# Fitting a minibinder to a TetR/AcrR family regulator

The binder covers a varied surface on its target, a TetR/AcrR family transcriptional regulator. Helices supply a patch of aromatic and aliphatic side chains, accompanied by an arginine-rich stretch, a tyrosine-bearing loop and a few acidic residues.

Target sequence: MRQDDQRLIRLLAATLTRRPRSNLTELAAGAGISRATLYRFAPTRAAIVEKVTAEAWVRLQAALPGGDASPDPMARLRRTTHALVEDLDLVIYIVNEMGMEGAERGNTYYAAPEWESFQAHLDAFFLHGQQRGVFGIEMPASWWSDFYLSCLFGAGWAVATGRLAQASVVRAVLTSFLEGARSGSRMQPSLP

Starting minibinder, 63 residues: SKEERKKIFNEIYKIAYEIFDKIEDKIDDDDDDDSEELEPEYLFLRLSANFILNMLYRYFVKS

In silico complex, binder last:
């Protein structure tokens, strides 16, 4: 995907989140483009949502920790955090869209398979890190996944309400998470 | 059972979205033709609730 298209996707996602009943004119304005340019991207509101959602899944999948040769789970987590923070509007959008989609489907919560896969991948990543002695084993791997996502969303809310600077988000997430999740903060294995 | 937990969750979910729709209907009632951007405090509530519903689904329905 081109860089211009990535920025457009983030702006459309943010607009859909802030104005859930936006029309095409409002979506174009929120994305900083003409109505004609928006129509070339997708011809209807439903098609815009479908396309934004599909690209959001592509970006979230690309951010997952894994798929590089690095044996260092910590380095992989730092890279994932930078990627997810860059695309935080898309992460928030996805969770919001699942809620809205279910309401449109007759009030049955829609658990998107892509989101379940994303969570399962995080669970596997943290489990692997526990097996390697990187993350604490006092809690299940799924707890570390949930705590990590909670740190991300919490930082996003803090930025939106003026309690945290955008430039501080990655540091806030990683510092807060790792002080709790890192194995052996006071009981490190014997070093040779 | 998992079916019973899913049913309970969907009742909670339905109530939440009925409340959201009612509030958002009132926000848009007084506009000319344009939707309203959600005020930051309500947006925070809305998005936090969606995140909590997602996590509740994971722990109460899926686990």
């Amino acid at each position: 995907m081109r860089q211009d298209d990535q920025r457009l996707i983030r702006l459309l996602a943010a607009t859909l989140t802030r104005r859930p009943r936006s029309n095409l004119t409002e979506l174009a304005a929120g994305a900083g483009i003409s109505r004609a340019t928006l129509y070339r991207f997708a011809p209807t509101r439903a098609a815009i949502v479908e396309k934004v959602t599909a690209e959001a899944w592509v970006r979230l999948q690309a951010a997952l920790p894994g798929g590089d040769a690095s044996p260092d789970p910590m380095a992989r987590l730092r890279r994932t955090t930078h990627a997810l923070v860059e695309d935080l509007d898309l992460v928030i959008y996805i969770v919001n869209e699942m809620g809205m989609e279910g309401a449109e489907r007759g009030n049955t919560y829609y658990a998107a398979p892509e989101w379940e896969s994303f969570q399962a991948h995080l669970d596997a990543f943290f489990l692997h890190g526990q097996q390697r002695g990187v993350f604490g084993i006092e809690m299940p791997a799924s707890w570390w996944s949930d705590f990590y996502l909670s740190c991300l969303f919490g930082a996003g809310w803090a930025v939106a309400t003026g309690r945290l600077a955008q430039a501080s988000v990655v540091r806030a997430v990683l510092t807060s998470f790792l002080e709790g999740a890192r194995s052996g903060s006071r009981m490190q294995p014997s070093l040779p | 059972s998992k079916e019973e937990r899913k049913k309970i969750f969907n009742e909670i979910y339905k109530i939440a979205y009925e409340i959201f729709d009612k509030i958002e209907d009132k926000i848009d009632d007084d506009d000319d033709d344009d939707s309203e951007e959600l005020e930051p405090e309500y947006l925070f509530l809305r998005l936090s609730a969606n995140f909590i519903l997602n996590m509740l689904y994971r722990y109460f329905v899926k686990s």

The binder's first helix follows target G99 to Y109 and offers acidic side chains to target R21. Its second runs from target R18 across I92, F153 and W157 to D146. Every structure and binding outcome here comes from prediction, not measurement. Each trial modifies the best design so far, the incumbent.

## 1. L47V

Binder L47, in the second helix, touches target T17, I92, N96 and W157. Built from the starting design, the L47V variant is predicted to bind neither more nor less strongly. Valine keeps target I92 and finds F153, which may offset the lost contacts. Leucine stays.

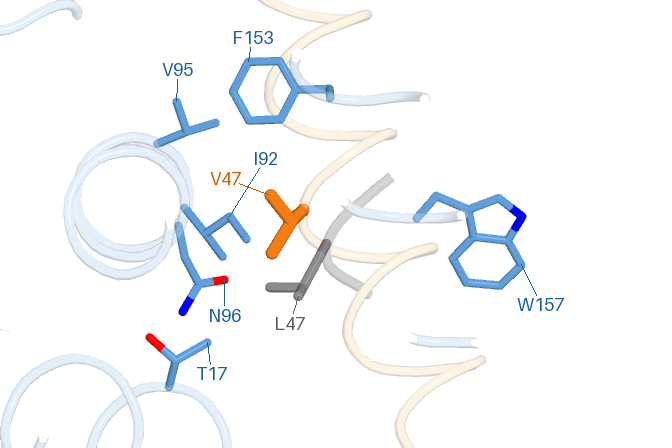
L47V near target I92, F153 and W157, with the old side chain gray, the new one orange and target residues blue. These views use one predicted model apiece and draw its polar contacts as dashes; the description keeps to bonds found in a majority of the models.

## 2. S48F and N54R

Binder S48 grazes target W157, while N54 hydrogen-bonds to target Y109 and W115. With S48F and N54R, the design is expected to bind more strongly. Phenylalanine lies against target F153 and W157; arginine keeps the Y109 bond and reaches target M98 and the Y110 backbone. Both aromatic burial and longer reach could help, though this trial cannot separate them. Both changes enter the incumbent.

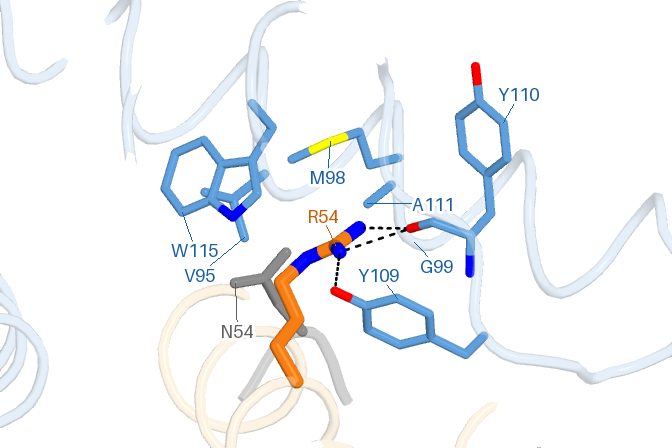
N54R with target M98, Y109, Y110 and W115.

## 3. Y13H and S35K

Binder Y13, in the first helix, bonds to the target's G99 backbone and touches G102, A103, N107 and T108. Binder S35 hydrogen-bonds to target R19 and E26. Introduce Y13H and S35K, and predicted binding falls steeply. No reliable pose emerges, so contacts cannot explain the loss. Neither is kept.

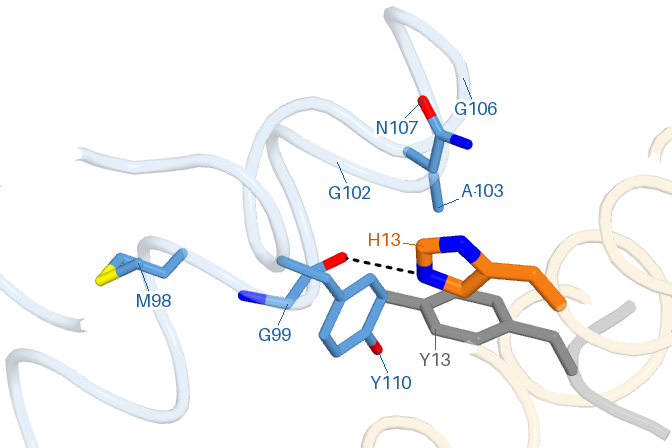
Y13H with target G99, G102, A103 and N107.

## 4. S35N and M55H

Binder S35 sits by target R19, R21 and E26, and binder M55 rests against target D146. Against the incumbent, S35N with M55H likely loses on modelled binding. Both replacements keep those neighbors, but hydrogen bonds from binder N50 to target N96 and binder Y59 to target D146 disappear, perhaps explaining the decline. The pair is dropped.

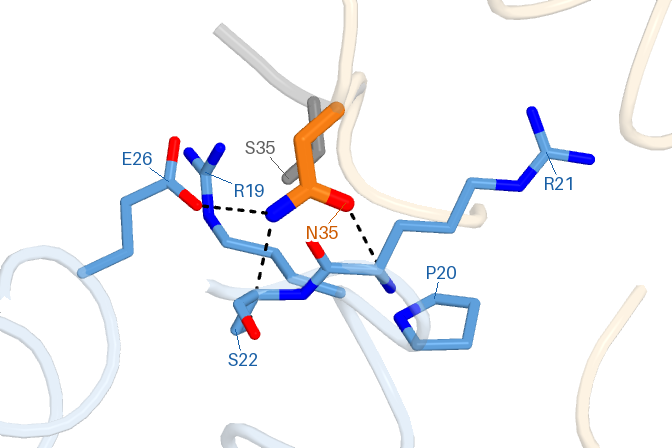
S35N with target R19, R21 and E26.

## 5. Y13I

Y13I alone replaces the tyrosine bonded to the target's G99 backbone. This variant is predicted to be the weaker binder. Isoleucine touches target A103 and Y110 but has no hydroxyl for that bond, suggesting that tyrosine's reach and polar tip matter. Tyrosine stays.

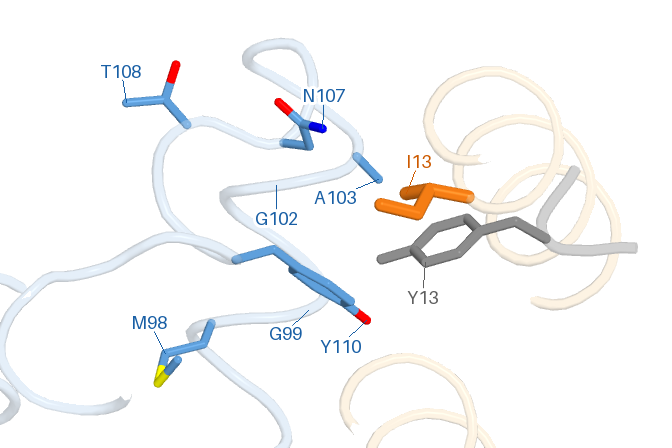
Y13I with target G99, A103 and Y110.

## 6. F9T and F44Y

Binder F9 leans on target Y109, while F44 nestles among target L88, I92, G156, W157 and A160. Given F9T and F44Y, the design is expected to bind far less strongly. Threonine only brushes target T108, and tyrosine keeps all the old partners except L88. Losing a ring or bringing a hydroxyl into nonpolar surroundings could each be costly. Neither is carried forward.

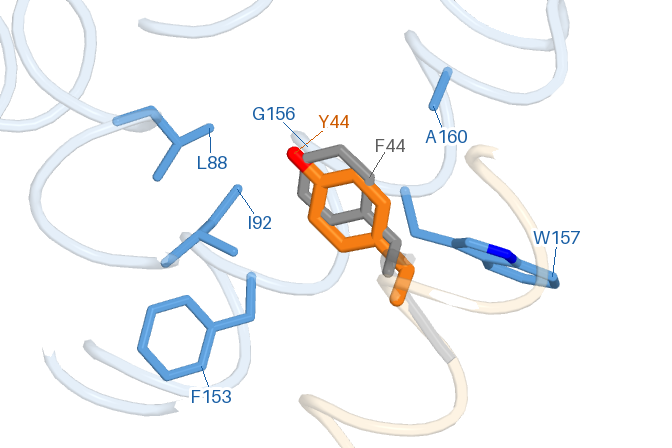
F44Y with target L88, I92, W157 and A160.

## 7. D25P

Binder D25 forms a salt bridge with target R21. Introduce D25P, and the result is a large decline in predicted binding. Proline makes no lasting contact, and binder D28 also loses its bridge to R21. Lost charge and a strained first helix are both plausible causes. Aspartate stays.

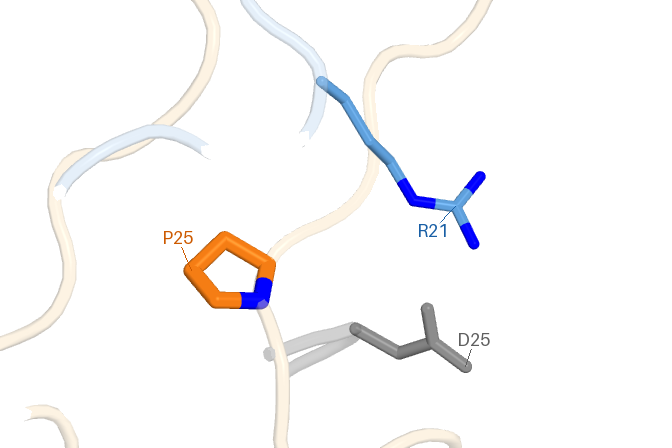
D25P with target R21.

## 8. L45M and M55P

Binder L45 contacts target W157, and binder M55 meets target D146. L45M with M55P likely loses heavily to the incumbent in computed binding. The binder cannot be placed with confidence. I suspect proline, which lacks the amide hydrogen a helix uses, but its effect is not isolated. Both are discarded.

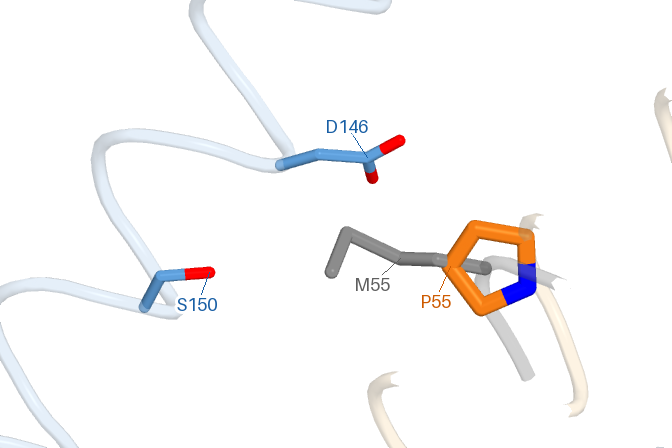
M55P with target D146 and S150.

## 9. R54Y

Binder R54 engages target M98, Y109 and the Y110 backbone. The R54Y variant comes out as a much weaker binder in the prediction. Tyrosine instead meets target Y110, W115 and Q119, while binder F9, N10 and Y13 lose contacts along target N107 to Y109. The ring seems to disturb the fit of that loop. Arginine stays.

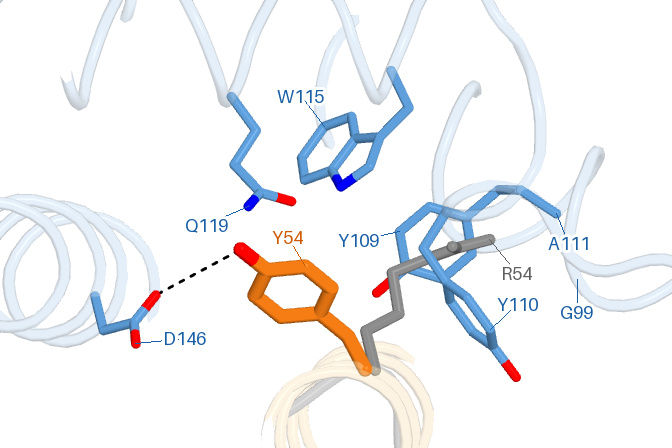
R54Y with target Y109, Y110, W115 and Q119.

## 10. E37P

Binder E37 makes salt bridges with target R18 and R19. With E37P, the design is expected to bind about as strongly. Proline retains only a contact with R19, so these bridges appear dispensable, and its place early in the helix may limit strain. The incumbent stands.

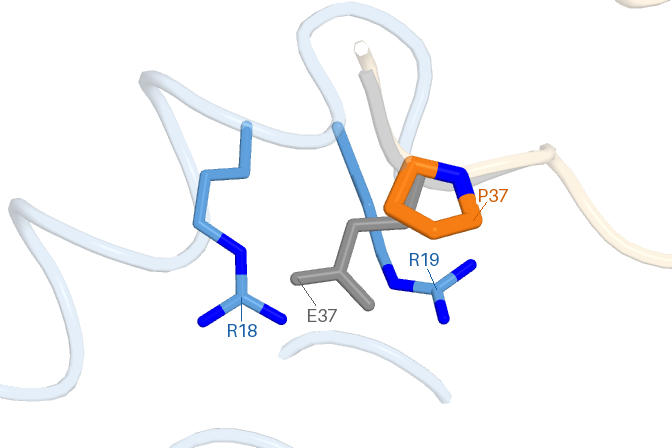
E37P with target R18 and R19.

## 11. F44W

Binder F44 occupies the hydrophobic patch around target I92 and W157. Introduce F44W, and predicted binding shows no real shift. Tryptophan keeps the same partners and adds target F153; apparently there is room for a larger ring but little reward. Phenylalanine stays.

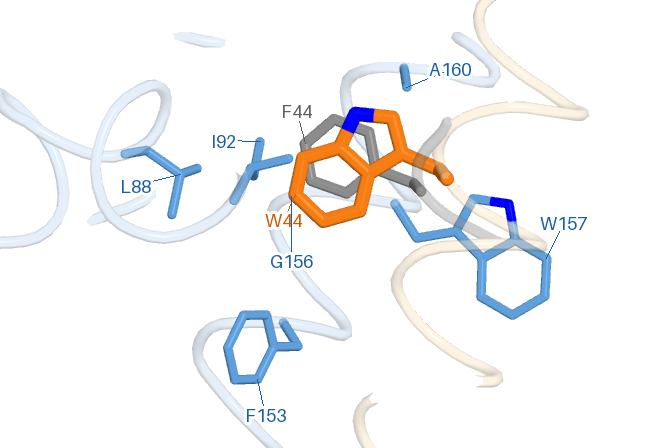
F44W with target I92, F153 and W157.

## 12. R54D

R54D puts a short acid in place of the arginine that reaches target M98 and the Y110 backbone. Against the incumbent, it likely loses by a wide margin in modelled binding. Aspartate hydrogen-bonds to target Y109, W115 and Q119 but misses M98 and Y110. Those bonds seem a poor substitute for arginine's length and positive charge, and arginine remains.

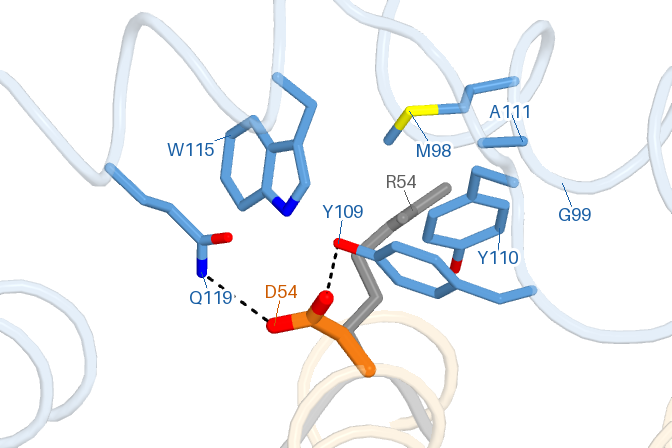
R54D with target M98, Y109, W115 and Q119.

## 13. L47F

In the incumbent, binder L47 touches target I92, V95 and F153. The L47F variant is computed to be the weaker binder. The ring has the same neighbors, but binder Y13, Y17 and L45 lose contacts with target A103, M100 and W157, respectively. Extra bulk may unseat the helices. Leucine stays.

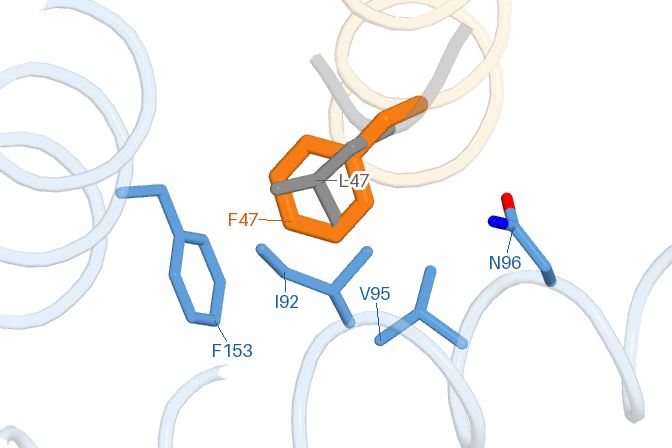
L47F with target I92, V95 and F153.

## 14. P40I

Binder P40, in the second helix, scarcely reaches target A160. With P40I, the design is expected to bind more strongly. Isoleucine settles against A160, binder Y17 bonds to the target's M100 backbone, and binder D21 pairs with target R21, although binder E37 loses contacts. Replacing proline may let the whole binder sit better. P40I joins the incumbent.

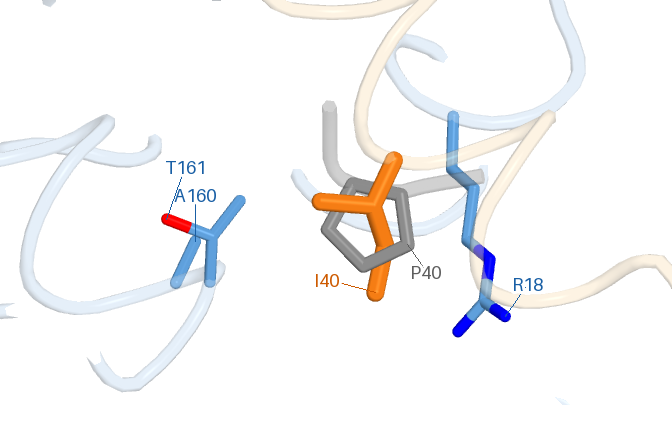
P40I with target R18, A160 and T161.

## 15. L47P

Binder L47 lies against target I92, V95 and F153. Introduce L47P, and predicted binding stays about level. Proline touches target T17, I92 and N96. That fits the earlier tolerance of a smaller residue, though contacts do not explain why a mid-helix proline costs so little. Leucine is retained.

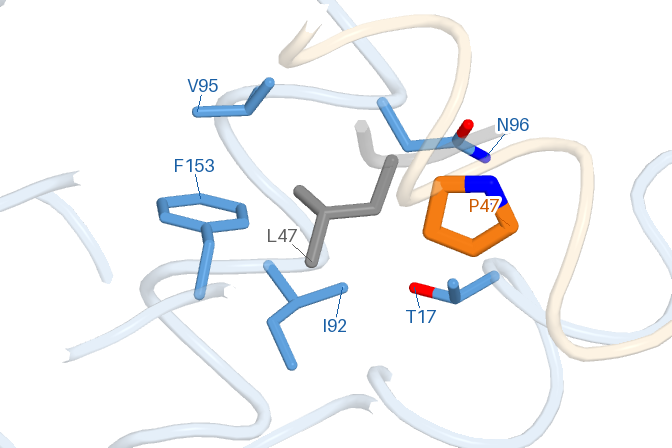
L47P with target T17, I92 and N96.

## 16. E36I

Binder E36 forms a salt bridge with target R18. E36I likely loses badly to the incumbent on computed binding. Isoleucine finds no stable partner, and binder Y17 loses its bond to target M100. An acid probably suits this arginine-rich edge better than a hydrocarbon. Glutamate stays.

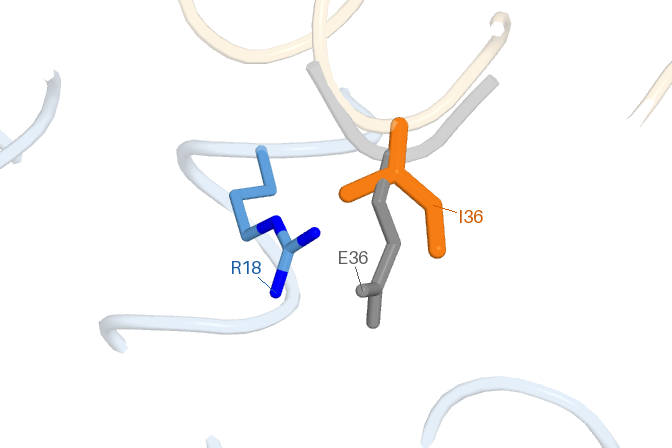
E36I with target R18.

## 17. L43G

Binder L43 touches target T17, R18 and I92. Built from the incumbent, the L43G variant is predicted to be the stronger binder. Glycine's backbone hydrogen-bonds to target N96. Binder I40 trades target A160 for R18, and binder I27 meets target R19. Removing the side chain may allow a closer approach, outweighing glycine's usual cost in a helix. The change is kept.

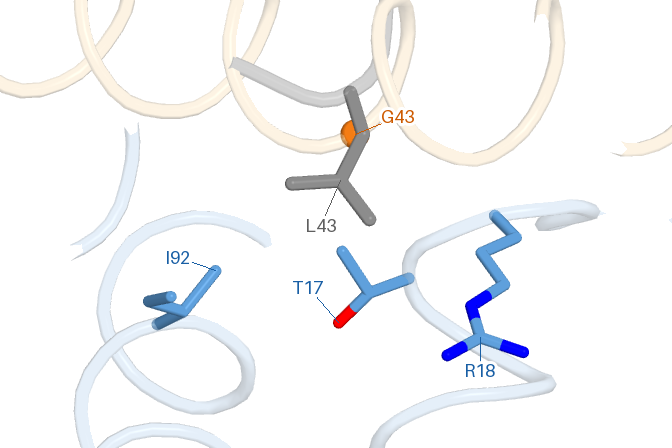
L43G with target T17, R18 and I92.

## What this target wants

The best design carries P40I, L43G, S48F and N54R. It has a confidently modelled interface and is predicted to bind far better than the start.

Final sequence: SKEERKKIFNEIYKIAYEIFDKIEDKIDDDDDDDSEELEIEYGFLRLFANFILRMLYRYFVKS

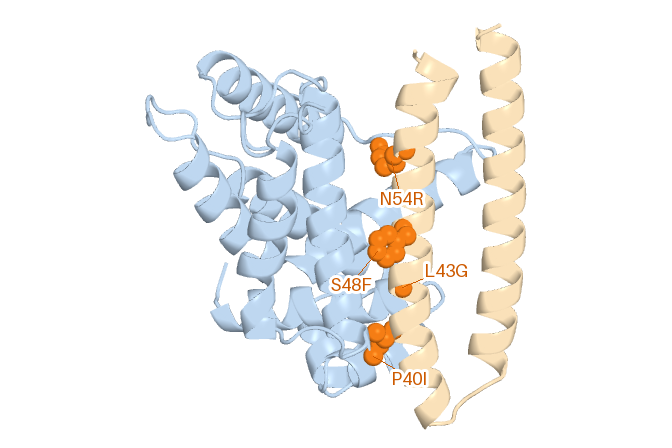
The final complex, target pale blue and binder pale orange, with changed side chains as orange spheres.

The predictions favor a hydrophobic second-helix face, with binder F44, L47, F48 and F51 covering the patch around target I92, F153 and W157. Size matters locally: position 44 accepts tryptophan, 47 tolerates smaller residues but disfavors phenylalanine, 43 prefers glycine to leucine, and 40 prefers isoleucine to proline.

Around that core, they favor tyrosine at binder 13 and arginine at 54, both reaching target backbone, and acids at binder 25 and 36 near the target's arginines. They argue against removing those acids, shortening Y13, or putting tyrosine or aspartate at 54. Proline needs judging site by site: it is tolerated at 37 and 47, costly at 25 and suspect at 55.